The target is a bacterial DUF177 domain-containing protein, and the binder is a helical miniprotein of 84 residues. The site spans a short helix, several strands and neighbouring loops, mixing hydrophobic side chains with charged ones.

Target sequence: MKVRFGEIPDEGLRFEVHEDSWFPDRELKRTGPVSAIIFLKRSGTDRVLLEGEIKTTISFNCDRCLEHYTMQLDDSFKLDLEYATSSKLEPAEHEISPTEMDVIYLQEPVIDIFEILSQQVFLMIPEKHLCLELCRGLCPQCGANLNTETCDCKRELKSSPFAVLKKKKE

Starting binder sequence: NRFKEKKAELIAQAIRRFIRRERRRGLSEEMAERLELLVEAIKRNPDRSGELVDEFYEAFMELEEPPEAVREFLERVLRQYFGR

The predicted pose of the binder on its target:
Amino acid sequence: MKVRFGEIPDEGLRFEVHEDSWFPDRELKRTGPVSAIIFLKRSGTDRVLLEGEIKTTISFNCDRCLEHYTMQLDDSFKLDLEYATSSKLEPAEHEISPTEMDVIYLQEPVIDIFEILSQQVFLMIPEKHLCLELCRGLCPQCGANLNTETCDCKRELKSSPFAVLKKKKE
Amino acid sequence: NRFKEKKAELIAQAIRRFIRRERRRGLSEEMAERLELLVEAIKRNPDRSGELVDEFYEAFMELEEPPEAVREFLERVLRQYFGR
């Protein structure tokens, strides 16, 4: 889905993205539909403010306890899209571009909505996939899920068929 | 792991775009070079991108006069992209 700068009305352009082909299915597994809302507003001839919102549910295996869990993604983002023509841009005019916004430099005055949405999914999802913020993981000895179970491995010596013989004379 | 590699690549790109913009606004070459070191560290260690940004931010905040634009950017990256 591509939107040209010239197609954006002065009051802005808001639309829903109903396609889901942009979602990075190779890297992330969805358990439901994905939806996105985009708002575009021109800021001069060479800049567009993009505001977006992405909603979906993603399934993971926890990095610590390996349990399957789901995460709801319902986040918004803002981008400053800048296009510069070789004949037009002097030293960068000091336009009011908030420092709180990431900037993207475009080679053409065309916005690839699907590419932006795909990249934002990677950016907005934390790199650590944990079912709980303070997930305790698995017992390395017995494999018990320490978030829901208890085990004696922390207080017992490893058992061995010969342990009795070693303890007796040593 | 493909997820972490792609995310790290996008974070590094975001930092480089920020450097490019802030140079036009007077960011010092010293600060730009420090931010480029962060980019290189992220590229070498994609699994640790959030930790590296966090470590850089902690060192950055110990500077005598840390540039506000850089502080705001790093805080936004940590909050929005790494949940910190």

All structures and binding outcomes here are computational estimates, and none has been measured. Each candidate makes replacements in the binder and is compared with the working design, the best one so far.

## Candidate 1

Binder R21 hydrogen-bonds to target M101 and Y105 and lies against V103, while binder R84 forms a salt bridge with target E127, near K128. True or false: with R21V and R84E, predicted binding stays about the same?

False; it is far worse. V21 touches only target Y105, E84 finds no stable partner, and binder R17 loses its salt bridge to target D102. Giving up both long, positive side chains probably costs polar links to this acidic surface.

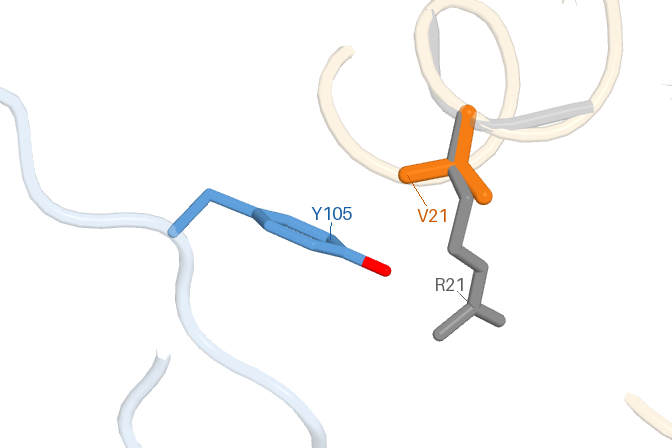
R21V beside target Y105, with the old binder laid onto the new pose; in close-ups the old side chain is gray, the new one orange and target residues blue. Here and below, any dashes link polar atoms that lie close in one sampled model; the text follows the consensus of the predictions, so the two can differ.

## Candidate 2

Binder A14 grazes target D102, and binder F82 rests on target E127. Can you order A14M with F82H without expecting to lose binding?

Yes, predicted binding improves, and this becomes the working design. M14 reaches target D102 and L123, while H82 only brushes P126. Binder Y81 gains a backbone hydrogen bond to target E127. Methionine plausibly fills space that alanine leaves empty, though either replacement could contribute.

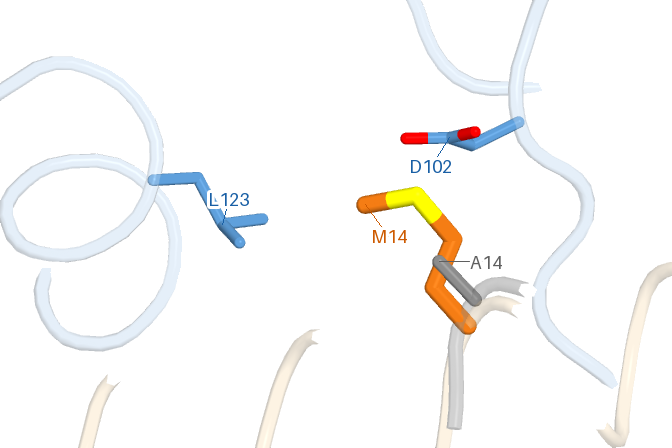
A14M with target D102 and L123.

## Candidate 3

Binder K6 leans on target F122. Binder R17 lies along target V103, I104 and Y105, hydrogen-bonding to the V103 backbone. Would K6L with R17I disrupt binding?

Yes, severely, according to the prediction. No reliable pose emerges, so the new contacts are unknown. Isoleucine may be too short to cover that strand, but K6L could also be responsible.

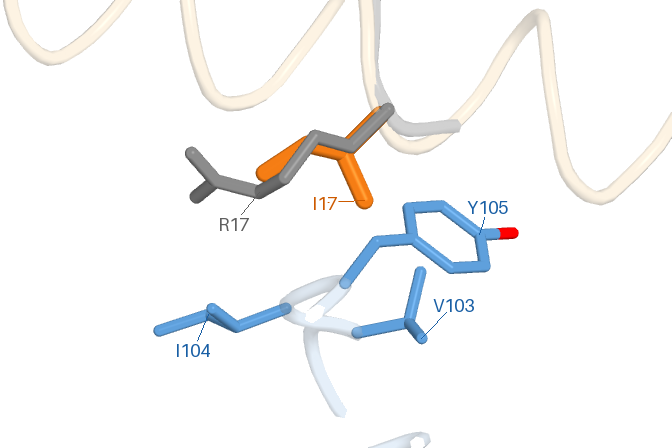
R17I, laid onto the earlier design's pose, with target V103, I104 and Y105.

## Candidate 4

Binder R20 sits against target Y105, and the backbone of binder G50 hydrogen-bonds to target E127. Does binding get better or worse with R20W and G50N?

Much worse, the prediction suggests. W20 keeps target Y105 and adds L89, and N50 retains the backbone bond. However, binder R17, R24 and R25 lose their links to target V103, E82 and S97, respectively. The added bulk may unsettle neighbouring contacts.

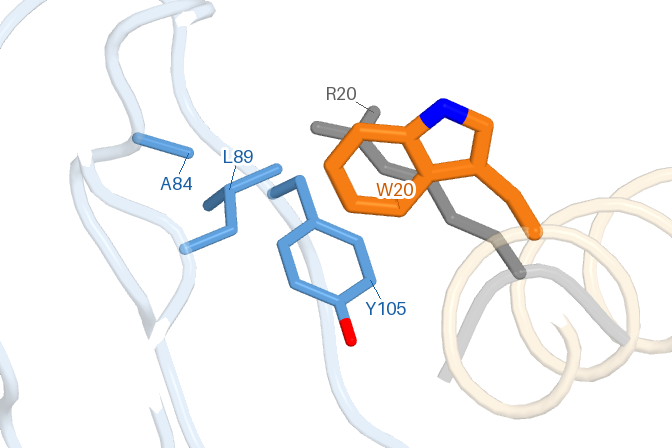
R20W with target A84, L89 and Y105.

## Candidate 5

Binder F3 nestles among target L28, F122, I125 and H129, and binder S49 hydrogen-bonds to target E127. Do F3L and S49N raise, lower or preserve binding?

They lower predicted binding sharply. L3 reaches only target L28 and F122, and N49 scarcely meets E127. Leucine probably underfills the space the aromatic ring occupies, and the lost hydrogen bond may add to the cost.

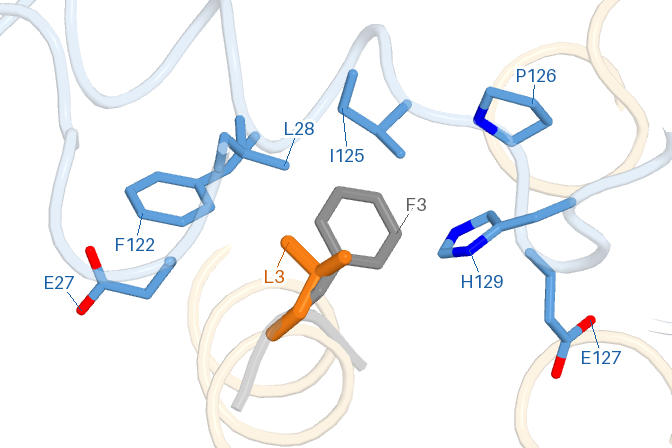
F3L with target E27, L28, F122, I125, P126, E127 and H129.

## Candidate 6

Binder R2 lies near the similarly charged target R26. Binder K7 hydrogen-bonds to the backbone of target F122, L123 and I125. True or false: R2W with K7F leaves binding about equal?

False; modelled binding is far worse. W2 rests on target E27 and F7 on E127. Lysine's amino group can donate hydrogen bonds to exposed carbonyls at the end of a helix, which a phenyl ring cannot do. That is a likely cause, although R2W may share in it.

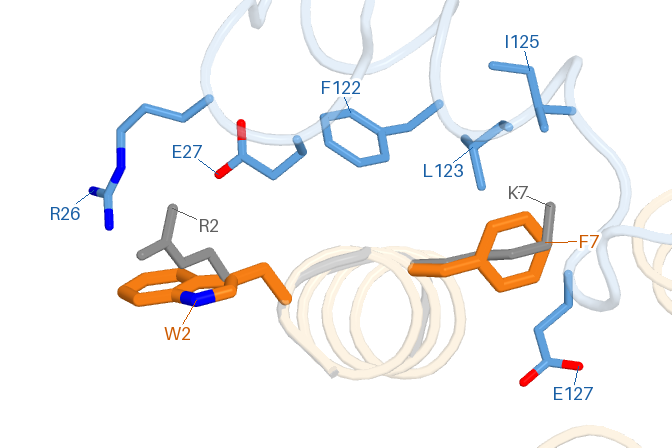
K7F and R2W with target R26, E27, F122, L123, I125 and E127.

## Candidate 7

Binder K4 lies against target E127, and binder R25 hydrogen-bonds to the backbone of target S97. Can you order K4D with R25K and expect to keep binding?

No, predicted binding drops. D4 hardly reaches target E127, and K25 holds no lasting contact. Aspartate is short and shares E127's negative charge, while lysine keeps arginine's charge but has less reach. Either could explain the decline.

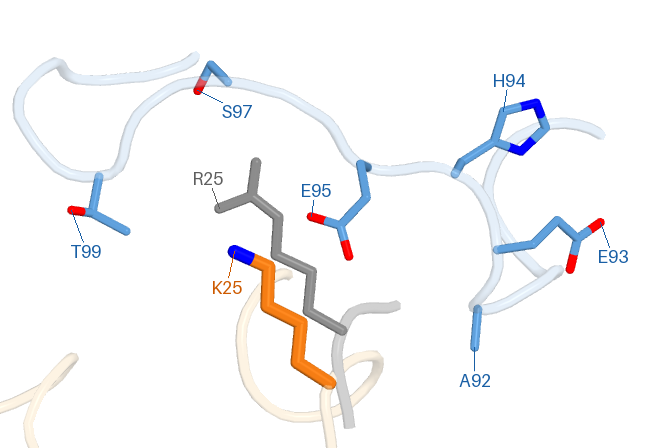
R25K with target A92, E93, H94, E95, S97 and T99.

## Candidate 8

Binder D47 skims target E127, and binder E72 hydrogen-bonds to target T99. Would D47S with E72R disrupt binding?

No, predicted binding looks undisturbed, and the working design stays as it is. S47 only brushes target E127, as R72 does T99. The lost hydrogen bond appears dispensable, unless removing a negative charge near E127 offsets it.

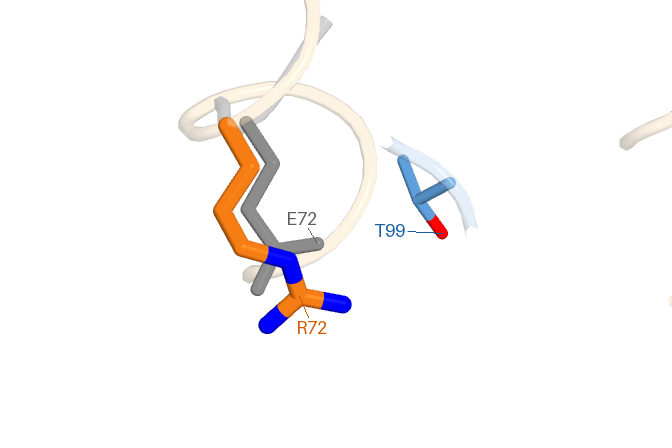
E72R with target T99.

## Candidate 9

Binder F3 contacts target L28, F122, I125 and H129, while binder R24 forms a salt bridge with target E82. Is binding better or worse with F3A and R24M?

Far worse, by the computed estimate. A3 keeps only target L28 and F122, M24 has no consistent partner, and the pose shifts. Removing a ring and a salt bridge probably loosens both ends of the binder's first helix.

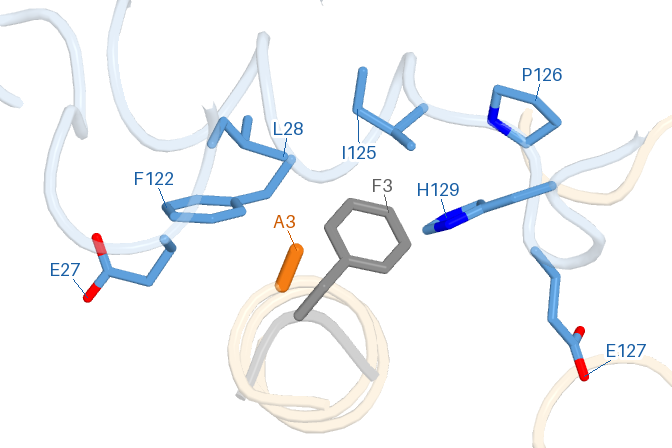
F3A with target E27, L28, F122, I125, P126, E127 and H129.

## Candidate 10

Binder R76 lies against target E100 and hydrogen-bonds to its backbone, and binder H82 grazes target P126. Do R76M and H82F raise, lower or preserve binding?

They greatly lower predicted binding. M76 still touches target E100 but cannot make the hydrogen bond. The restored F82 returns to target E127, while binder K7 loses its bond to target F122. Arginine likely suits the acidic loop better, though the reversion may matter too.

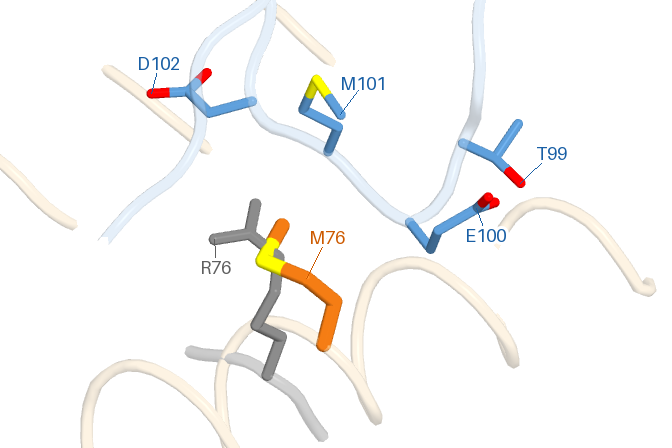
R76M with target T99, E100, M101 and D102.

## Candidate 11

Binder R20 rests on target Y105, and binder Q80 on target L123. True or false: with R20V and Q80W, binding is about equal?

False; it is predicted to be worse. V20 loses hold of target Y105, probably because it is too short. W80 contacts target D102 and L123, but binder K7 and I11 lose their links to L123, perhaps through crowding.

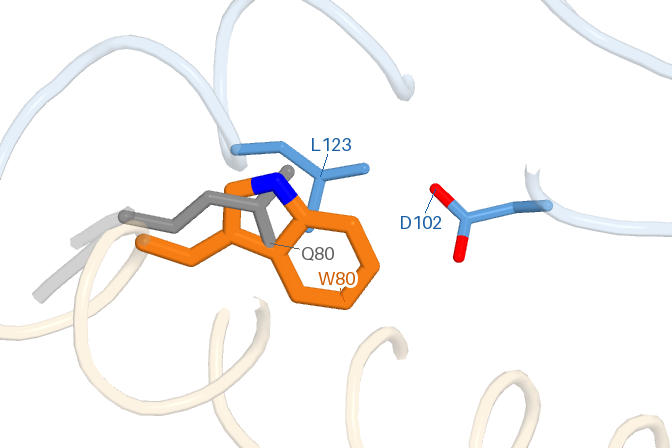
Q80W with target D102 and L123.

## Candidate 12

Binder K4 and Y81 both lie against target E127, and Y81 also forms a backbone-to-backbone hydrogen bond with it. Can you order K4L with Y81L without expecting a loss?

Yes, predicted binding improves, and both replacements join the working design. L4 still rests on target E127, and L81 keeps the backbone bond. Binder S49 gains a backbone bond to that glutamate, and binder L10 regains target L123 as M14 leaves it. The leucines may let this region settle more snugly, but their effects cannot be separated.

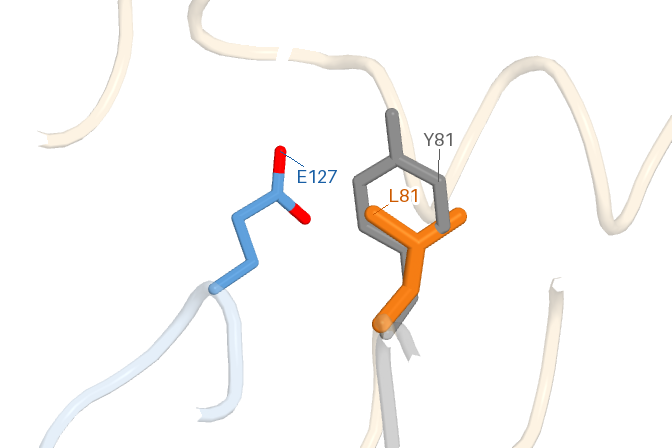
Y81L with target E127.

## Candidate 13

Binder R20 contacts target Y105, while binder Q80 now only brushes target D102, L123, I125 and P126. Would R20Y with Q80M disrupt binding?

No, modelled binding is about the same, and the working design is kept. Y20 lies against target Y105 and M80 against L123, although binder R17 loses packing on target V103 and binder R21 its bond to target Y105. Tyrosine seems able to stand in for arginine here.

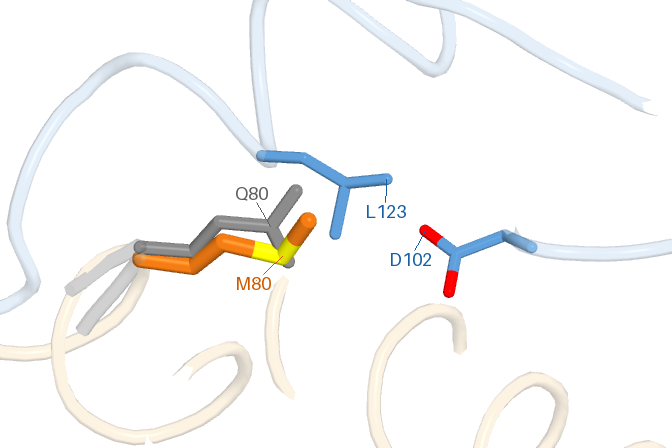
Q80M with target D102 and L123.

## Candidate 14

Binder R2 lightly touches target R26 and E27, and binder F3 sits among target L28, F122, I125 and H129. Does binding get better or worse with R2W and F3L?

Far worse in the prediction, with no trustworthy pose from which to read contacts. Both replacements appear in earlier candidates that fare poorly. Losing the well-packed ring is a plausible cause, but neither is tried alone.

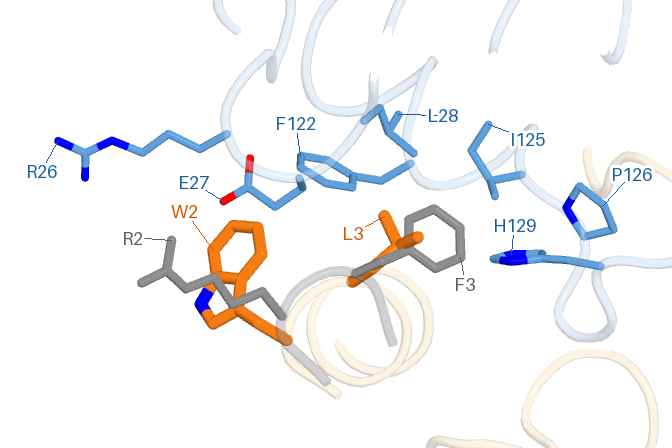
F3L and R2W with target R26, E27, L28, F122, I125, P126 and H129.

## Candidate 15

Binder R2 grazes target R26 and E27, and binder G83 grazes target P126. Do R2E and G83I raise, lower or preserve binding?

They lower predicted binding steeply. E2 puts a negative charge near target E27, I83 makes no stable contact, and binder K7 loses its bonds to target F122 and L123. Charge repulsion or the loss of glycine's flexibility may be responsible.

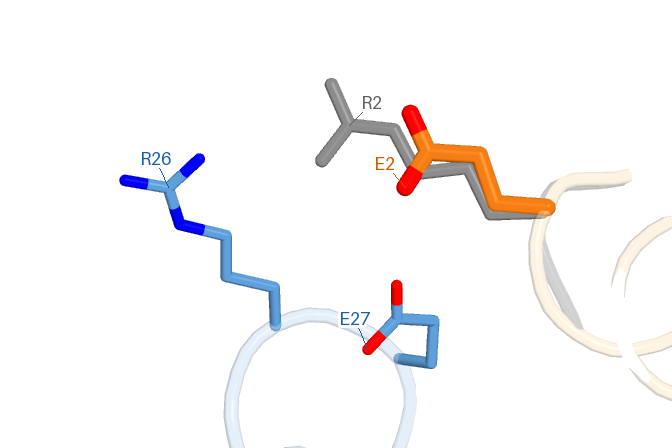
R2E with target R26 and E27.

## Candidate 16

Binder I11 rests on target L123. Binder R17 covers target V103, I104 and Y105 and hydrogen-bonds to the V103 backbone. True or false: I11N with R17W leaves binding about equal?

True, as predicted, and the working design stays. N11 hardly touches target L123, but binder M14 regains it. W17 covers the same strand residues without the hydrogen bond, suggesting that a large side chain can serve here without a charge.

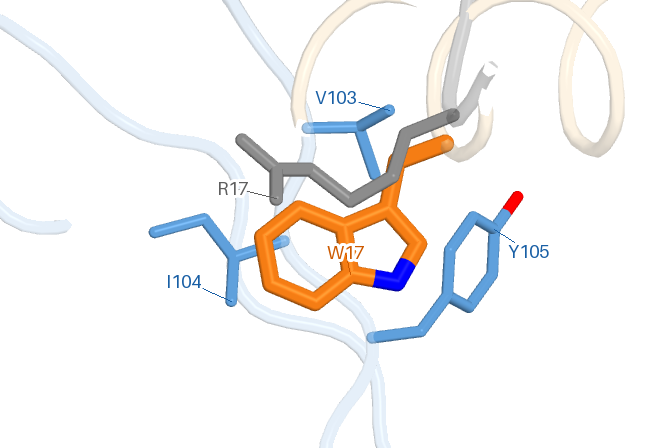
R17W with target V103, I104 and Y105.

## The resulting design

The best design is candidate 12, carrying K4L, A14M, Y81L and F82H. It has a confidently modelled interface and is predicted to bind far better than the starting binder.

Final binder sequence: NRFLEKKAELIAQMIRRFIRRERRRGLSEEMAERLELLVEAIKRNPDRSGELVDEFYEAFMELEEPPEAVREFLERVLRQLHGR

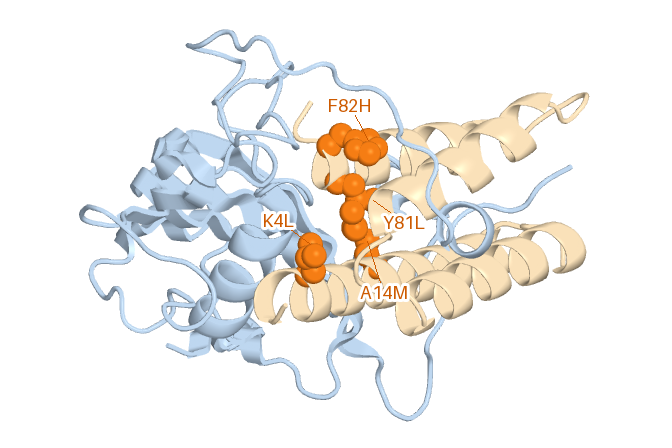
The whole final complex, with the target pale blue, the binder pale orange and side chains that differ from the start as orange spheres.

## What the predictions favor

Because replacements come in pairs, these preferences are inferences. The binder's first helix carries most of the interface. The predictions favor an aromatic F3 among target L28, F122, I125 and H129, and a hydrogen-bonding K7 at the end of the target helix. Binder L10 packs against that helix, and M14 reaches target D102.

Along the target's V103 to Y105 strand, long or aromatic side chains fit: arginine or tryptophan at binder position 17, and arginine or tyrosine at 20. The predictions also favor keeping binder R21, R24, R25 and R76 for their hydrogen bonds and salt bridges. Around target E127, they favor binder L4 and L81, backbone bonds from positions 49, 50 and 81, and H82 nearby. Binder positions 11, 47 and 72 appear more forgiving.

The changes to avoid are shrinking binder F3, removing K7's amino group, putting short branched residues at 17, 20 or 21, and placing acidic residues near target E27 or E127. Extra bulk at binder positions 50 and 83, or tryptophan at 2, 20 or 80, also accompanies weaker predicted binding, even where it adds a contact.